The target is a bacterial cytoplasmic protein.

Target sequence: MVVGVGQILLRLPENCTLKGKRRVIKQIIDKVKRQFNVSIAEVDAQNHWQFAHLGLCQVSTTKDYVNTNLEKILDFIENLSVAEILDVKLEIIHFSSKVPKAL

Starting antibody Fv, with heavy (HC) and light (LC) chains each numbered sequentially: VH: EVQLLESGGGVVQPGGSLRLSCAASGFTYSKLWMNWVRQAPGRGLEWVSAIIYNEAFTYYADSVKGRFTISRDNSKNTLYLQMNSLRAEDTAVYYCAKAEIVIVNGLKIQVIAYWGQGTLVTVSS VL: DIVMTQSPLSLPVTPGEPASISCRSSQSLVDDYGFNRLDWYLQKPGQSPQLLIYLASNRFSGVPDRFSGSGSGTDFTLKISRVEAEDVGVYYCMQDNKTPFTFGQGTRLEIK

Predicted starting complex, target first:
Amino acid sequence: MVVGVGQILLRLPENCTLKGKRRVIKQIIDKVKRQFNVSIAEVDAQNHWQFAHLGLCQVSTTKDYVNTNLEKILDFIENLSVAEILDVKLEIIHFSSKVPKAL
Amino acid sequence: EVQLLESGGGVVQPGGSLRLSCAASGFTYSKLWMNWVRQAPGRGLEWVSAIIYNEAFTYYADSVKGRFTISRDNSKNTLYLQMNSLRAEDTAVYYCAKAEIVIVNGLKIQVIAYWGQGTLVTVSS
Amino acid sequence: DIVMTQSPLSLPVTPGEPASISCRSSQSLVDDYGFNRLDWYLQKPGQSPQLLIYLASNRFSGVPDRFSGSGSGTDFTLKISRVEAEDVGVYYCMQDNKTPFTFGQGTRLEIK
Repeated sequence: MVVGVGQILLRLPENCTLKGKRRVIKQIIDKVKRQFNVSIAEVDAQNHWQFAHLGLCQVSTTKDYVNTNLEKILDFIENLSVAEILDVKLEIIHFSSKVPKAL
Repeated sequence: EVQLLESGGGVVQPGGSLRLSCAASGFTYSKLWMNWVRQAPGRGLEWVSAIIYNEAFTYYADSVKGRFTISRDNSKNTLYLQMNSLRAEDTAVYYCAKAEIVIVNGLKIQVIAYWGQGTLVTVSS
Repeated sequence: DIVMTQSPLSLPVTPGEPASISCRSSQSLVDDYGFNRLDWYLQKPGQSPQLLIYLASNRFSGVPDRFSGSGSGTDFTLKISRVEAEDVGVYYCMQDNKTPFTFGQGTRLEIK
């Protein structure tokens, strides 16, 4: 079992207010959740009106799926044309899948 | 315009290593697919590796997995291919290839559009 | 892996005549947006490959309009309406829908 933890730094070049940022970020999060099976939220920079730091996570059997799915999510966000992707990080956490002997 | 210049090719023995470089000019490429494609003498094109963004988004042909490592230095606008455990079948001209953004029906699509001149790698005893 | 199969592998043509090259994929090349992720390249003798057609039917910038592409799903065609001497070389179809990206074997176009 693997868990992929992704971080996406966005810039909102046309935005001038915190209220406007929250609207755009909600739109991005809602559309990503509708299209992809991921947990995603804004995790930092909440008080900065031109930047957003999104966190996401995915559970999978393979790291190849996690890498490919995050690339698809980034392409999807890019084509929404409401934000600029500045940076992306991915960390893979491996967990044992062994069944306990007592079962 | 867009220019790609490969370097680092040469002659090496089986089991040896080489590092290829591709210097790119005239653009910021961190969001663009960068590829290595090779062509053995008298043979067709074979895709080797690609990268987008950073090392978390690297992809390889099965024939080179575990032996080759693609990387990029966005501050120098340079793509690299570290080739280890070289075999005779790795003998080829290696091309660096860059994507371009095209807009179709309002969507941004990347297509492999620009190629360097290639650098020759020869693996022989 | 998606296997790309071209035919013919060798195509002798009289100058001024049309040419047609077929490419078939082992899986659909339609992406999540509905595009056919199939590109055509020409490698002239002694040169690097150059892009001719992208997304099955779109001519890349600077490509003469005698080149056209068609097809969808798994079956694609490149056509040259009137072959010129400068069209000599090897033509490749390529898919970038799924890694590993793959090329056809190539079609060598030659003047009779």

All structures and binding changes described here are computed, not measured in a laboratory.

Problem 1. HC Lys31 forms a salt bridge with target Glu84 and a hydrogen bond to the backbone of target Ile85. What does HC K31I do to binding?

Solution. It greatly weakens predicted binding, and no reliable binding geometry emerges. Isoleucine's side chain has neither a charge nor a hydrogen bond donor, which probably explains the loss.

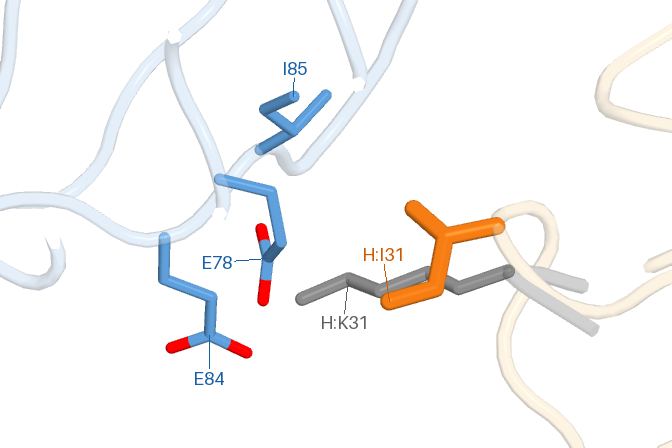
HC K31I, with the old side chain gray, the new one orange, and target Glu78, Glu84 and Ile85 blue. The close-ups each come from a single predicted structure, whose polar contacts are dashed; the discussion ignores those that don't recur across predictions.

Problem 2. The backbone of HC Ala56 hydrogen bonds to target Asn67, while LC Asp32 grazes target Lys72. Is HC A56S + LC D32Y positive, negative or null for affinity?

Solution. Null, most likely, as modelled. The serine now rests against target Leu90 and bonds to its backbone. The tyrosine meets target Phe36 and Lys72, bonding to the latter's backbone. New contacts need not bring a net gain, and neither replacement is kept.

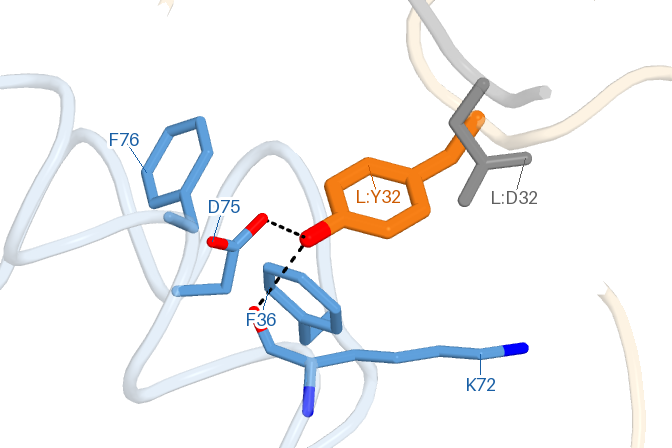
LC D32Y beside target Phe36, Lys72, Asp75 and Phe76.

Problem 3. HC Trp33 lies against target Glu71, and HC Leu107 against target Asn79. True or false: HC W33E + HC L107N makes a weaker binder.

Solution. True, it is predicted to be far weaker, with no dependable placement. Glutamate may repel target Glu71, and asparagine gives up nonpolar surface, but this round cannot separate the two effects.

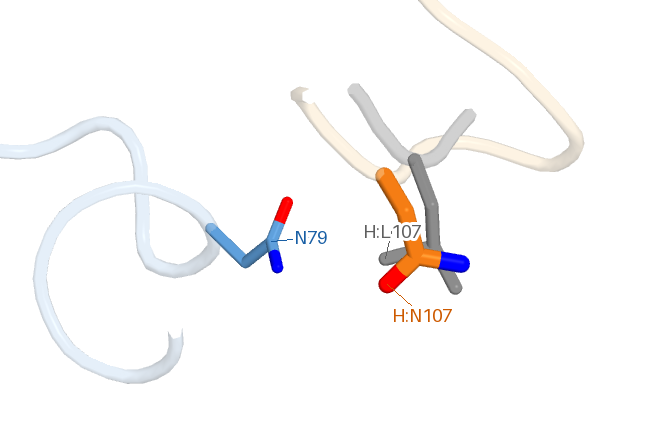
HC L107N beside target Asn79.

Problem 4. In CDR-H2, HC Phe57 contacts target Leu70, Glu71, Leu74 and Val88. HC Glu55 and LC Asp96 have no lasting target contact. Does HC E55D + HC F57L + LC D96S raise, lower or preserve binding?

Solution. It raises predicted binding, and this design becomes the parent sequence. HC Leu57 sits against target Asn67 and Glu71, while the other two replacements stay unengaged. HC Ala56 gains contact with target Val88, but the hydrogen bonds from HC Asn54 and Ala56 disappear. The smaller leucine may let the loop settle differently, though the contacts do not clearly explain the gain.

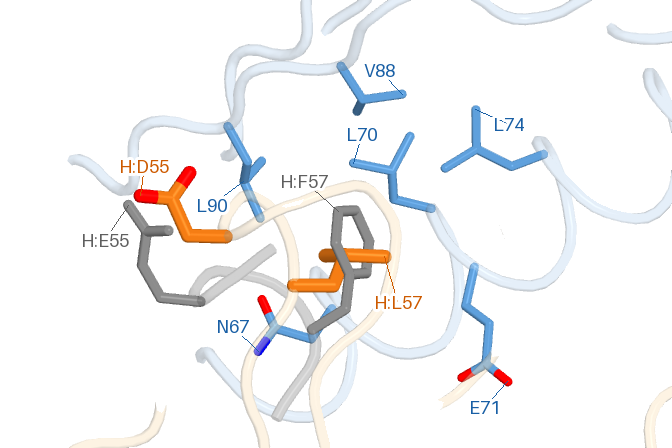
HC F57L + HC E55D near target Asn67, Leu70, Glu71, Leu74 and Val88.

Problem 5. HC Leu107, in CDR-H3, still leans on target Asn79. Say what HC L107D does to affinity.

Solution. It sharply lowers expected affinity, leaving no convincing complex. A likely reason is that aspartate removes nonpolar packing and brings negative charge to an already acidic helix.

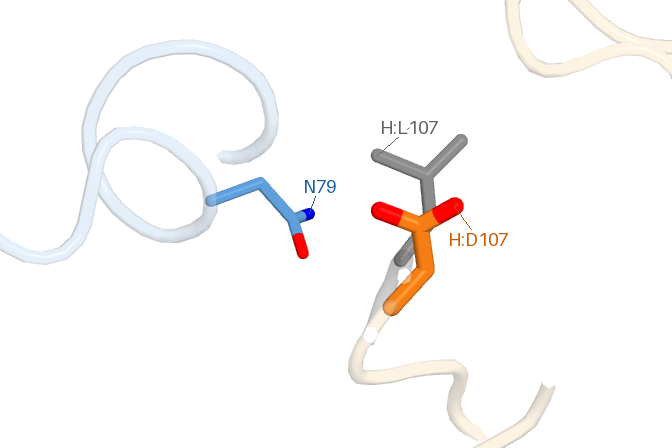
HC L107D beside target Asn79.

Problem 6. HC Lys31 now only brushes target Glu84 and Ile85. HC Lys108 forms a salt bridge with target Glu78, and its backbone bonds to target Asn79. Does HC K31E + HC K108P give the target a stronger partner than the parent sequence?

Solution. No, a much weaker one is predicted, and its position is uncertain. Losing two positive charges while adding a negative one probably suits this acidic surface poorly. Proline also lacks a backbone NH and may distort the loop.

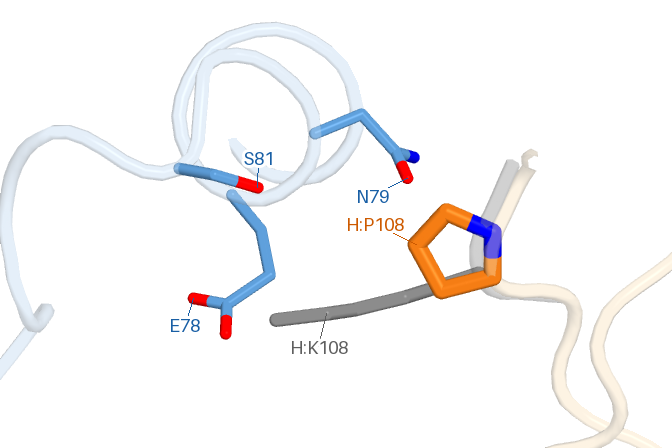
HC K108P laid onto the parent's pose, near target Glu78, Asn79 and Ser81.

Problem 7. HC Tyr53 nestles against target Leu74, Ile85 and Val88, while HC Leu57 touches target Asn67 and Glu71. What does HC Y53N + HC L57F do to binding?

Solution. It weakens computed binding severely, and no clear docking arrangement remains. Phenylalanine was tolerated at HC 57 in the starting design, so suspicion falls on losing the tyrosine ring from its hydrophobic patch, although that change is not tested alone.

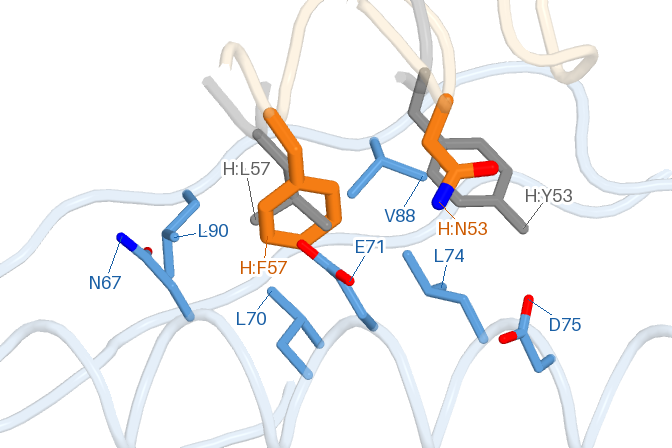
HC L57F + HC Y53N near target Asn67, Leu70, Glu71, Leu74 and Val88.

Problem 8. HC Ile52 makes no persistent target contact, and HC Leu107 rests on target Asn79. Rate HC I52V + HC L107I as positive, negative or null for affinity.

Solution. Positive, by prediction, and both replacements enter the parent sequence. HC Val52 stays off the target and HC Ile107 only skims Asn79. However, HC Tyr53 gains a hydrogen bond to target Asp75, and HC Leu57 reaches target Leu70. These conservative changes may act by repositioning other residues.

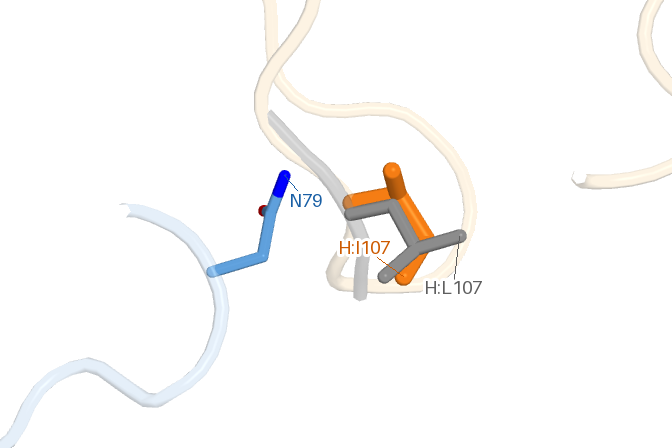
HC L107I beside target Asn79.

Problem 9. HC Lys31 now forms a salt bridge with target Glu78. HC Tyr53 covers target Leu74 and Val88 and bonds to Asp75, while HC Thr58 grazes target Asn67. True or false: HC K31N + HC Y53F + HC T58P weakens binding.

Solution. True, modelled binding falls steeply, with no trustworthy geometry. The lysine's charge and the tyrosine's hydroxyl are both gone, and proline constrains the backbone. Any of these could be responsible.

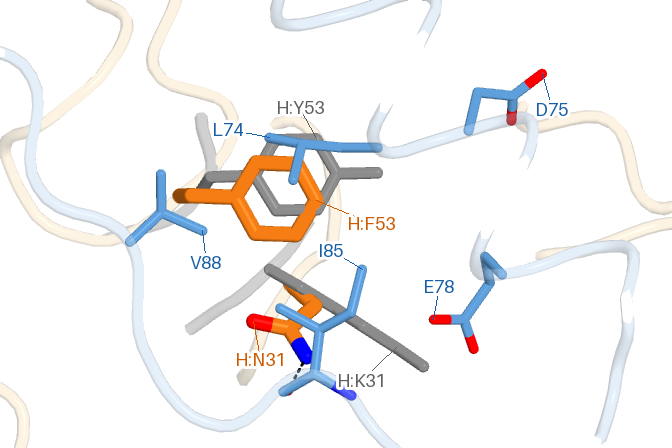
HC Y53F + HC K31N near target Leu74, Asp75, Glu78, Ile85 and Val88.

Problem 10. HC Tyr53 engages target Leu74, Asp75 and Val88, and HC Leu57 lies along target Asn67, Leu70 and Glu71. Indicate whether HC Y53T + HC L57G raises, lowers or preserves binding.

Solution. It lowers predicted binding drastically, and the antibody cannot be placed with confidence. Shrinking both side chains probably removes much of the surface that CDR-H2 presents to the target helix.

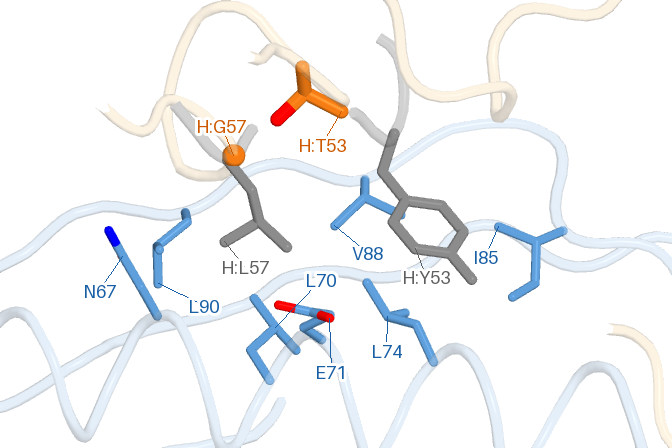
HC Y53T + HC L57G laid onto the parent's pose, near target Asn67, Leu70, Glu71, Leu74 and Val88.

Problem 11. HC Ser30 has no stable target contact, and LC Tyr33 lightly touches target Asp75, Phe76 and Asn79. Say what HC S30K + LC Y33F does to affinity.

Solution. It leaves expected affinity about unchanged, so the parent sequence stays. The lysine brushes target Leu86 and the phenylalanine settles on target Asn79. HC Tyr53 shifts its packing from target Val88 to Asp75, and HC Asn54 bonds to the backbone of target Leu86. The LC Tyr33 hydroxyl appears dispensable here.

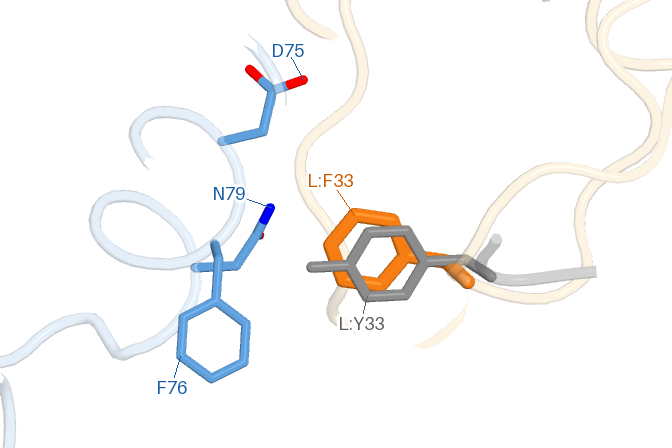
LC Y33F beside target Asp75, Phe76 and Asn79.

Problem 12. HC Asp55 has no regular partner on the target, and LC Tyr33 skims target Asp75, Phe76 and Asn79. Could you check whether HC D55A + LC Y33H makes a stronger partner than the parent sequence?

Solution. No, it is computed to be far weaker. The alanine remains unengaged. The histidine hydrogen bonds to target Asp75, while HC Tyr53 loses its bond to that residue. This may be a poor exchange, though an effect of the alanine on loop shape is also possible.

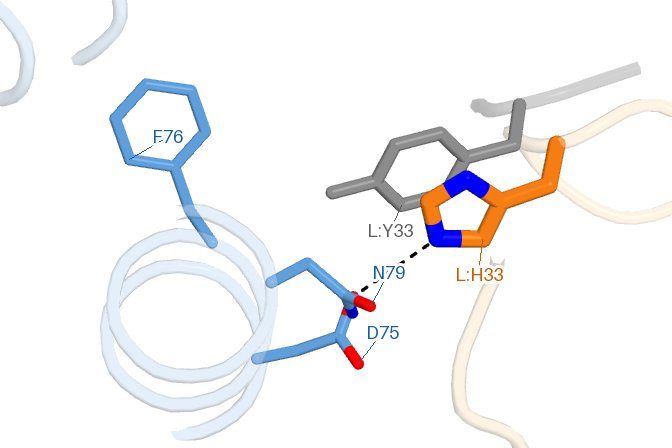
LC Y33H beside target Asp75, Phe76 and Asn79.

Problem 13. HC Ser30 lacks a steady contact, HC Trp33 lies against target Glu71, and LC Asp32 now forms a salt bridge with target Lys72. What does HC S30I + HC W33V + LC D32E do to binding?

Solution. It weakens predicted binding. The isoleucine reaches target Asp87, but the valine loses touch with Glu71, and the glutamate meets Lys72 without a salt bridge. HC Tyr53 also loses its bond to target Asp75. These losses seem to outweigh the added packing.

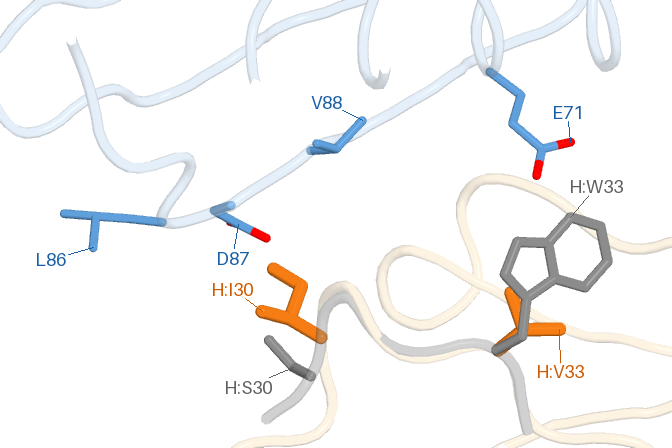
HC S30I + HC W33V near target Glu71, Leu86, Asp87 and Val88.

Problem 14. HC Lys31 pairs with target Glu78, HC Ala56 sits against target Val88, and LC Tyr33 grazes target Asp75, Phe76 and Asn79. Is HC K31R + HC A56Y + LC Y33W positive, negative or null for affinity?

Solution. Strongly negative in the prediction, with no well-defined complex. Arginine preserves the charge, but every replacement is larger than its predecessor, so crowding is a plausible cause.

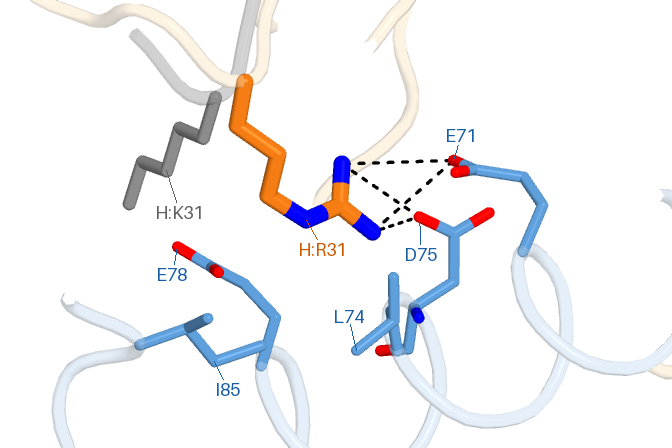
HC K31R near target Glu71, Leu74, Asp75, Glu78 and Ile85.

Problem 15. LC Thr99, in CDR-L3, makes no sustained target contact. True or false: LC T99R makes a weaker binder.

Solution. False, it is predicted to bind more strongly, and the replacement is kept. Arginine forms a salt bridge with target Glu71. HC Trp33 switches from packing against that glutamate to hydrogen bonding with it, and HC Tyr59 gains contact with target Thr68 and Glu71, although LC Asp32 loses its bridge to target Lys72. The long, positive side chain probably helps by reaching an acid that threonine cannot.

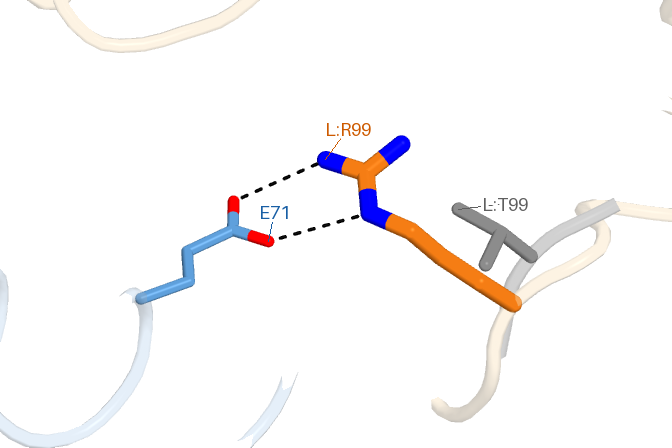
LC T99R beside target Glu71.

The best design carries HC I52V + HC E55D + HC F57L + HC L107I + LC D96S + LC T99R. It is predicted to bind far better than the start, with a confidently modelled interface.

Final sequence: VH: EVQLLESGGGVVQPGGSLRLSCAASGFTYSKLWMNWVRQAPGRGLEWVSAIVYNDALTYYADSVKGRFTISRDNSKNTLYLQMNSLRAEDTAVYYCAKAEIVIVNGIKIQVIAYWGQGTLVTVSS VL: DIVMTQSPLSLPVTPGEPASISCRSSQSLVDDYGFNRLDWYLQKPGQSPQLLIYLASNRFSGVPDRFSGSGSGTDFTLKISRVEAEDVGVYYCMQSNKRPFTFGQGTRLEIK

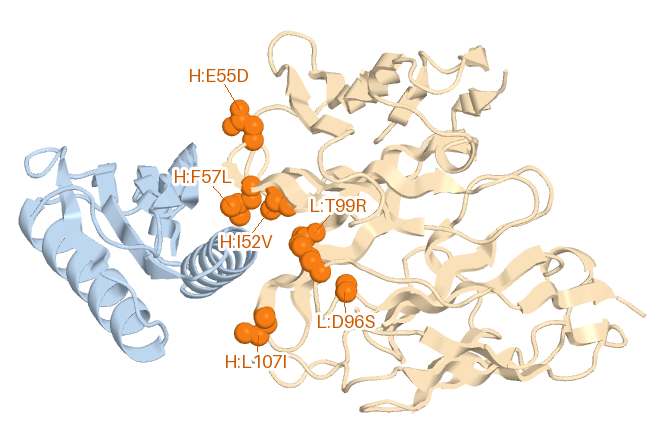
The final complex, with the target pale blue, the binder pale orange, and side chains that differ from the start as orange spheres.

For this target, the predictions favor positive charges and hydrogen bond donors facing its acidic helix. HC Lys31 and Lys108 pair with target Glu78, and framework HC Lys65 with target Asp64. LC Arg99, HC Trp33 and HC Tyr59 converge on target Glu71.

They also favor closely fitted packing from CDR-H2: tyrosine at HC 53 to cover target Leu74 and Val88 while bonding to Asp75, a small residue at HC 56, and leucine at HC 57 along target Asn67, Leu70 and Glu71. At HC 107, near target Asn79, a branched nonpolar side chain fares best.

The clearest things to avoid, each modelled alone, are isoleucine in place of HC Lys31 and aspartate at HC 107. Combined replacements also argue, less directly, against shrinking HC Trp33 or Tyr53, disturbing the tyrosine's bond to target Asp75, putting proline in the contact loops, or enlarging several interface residues at once.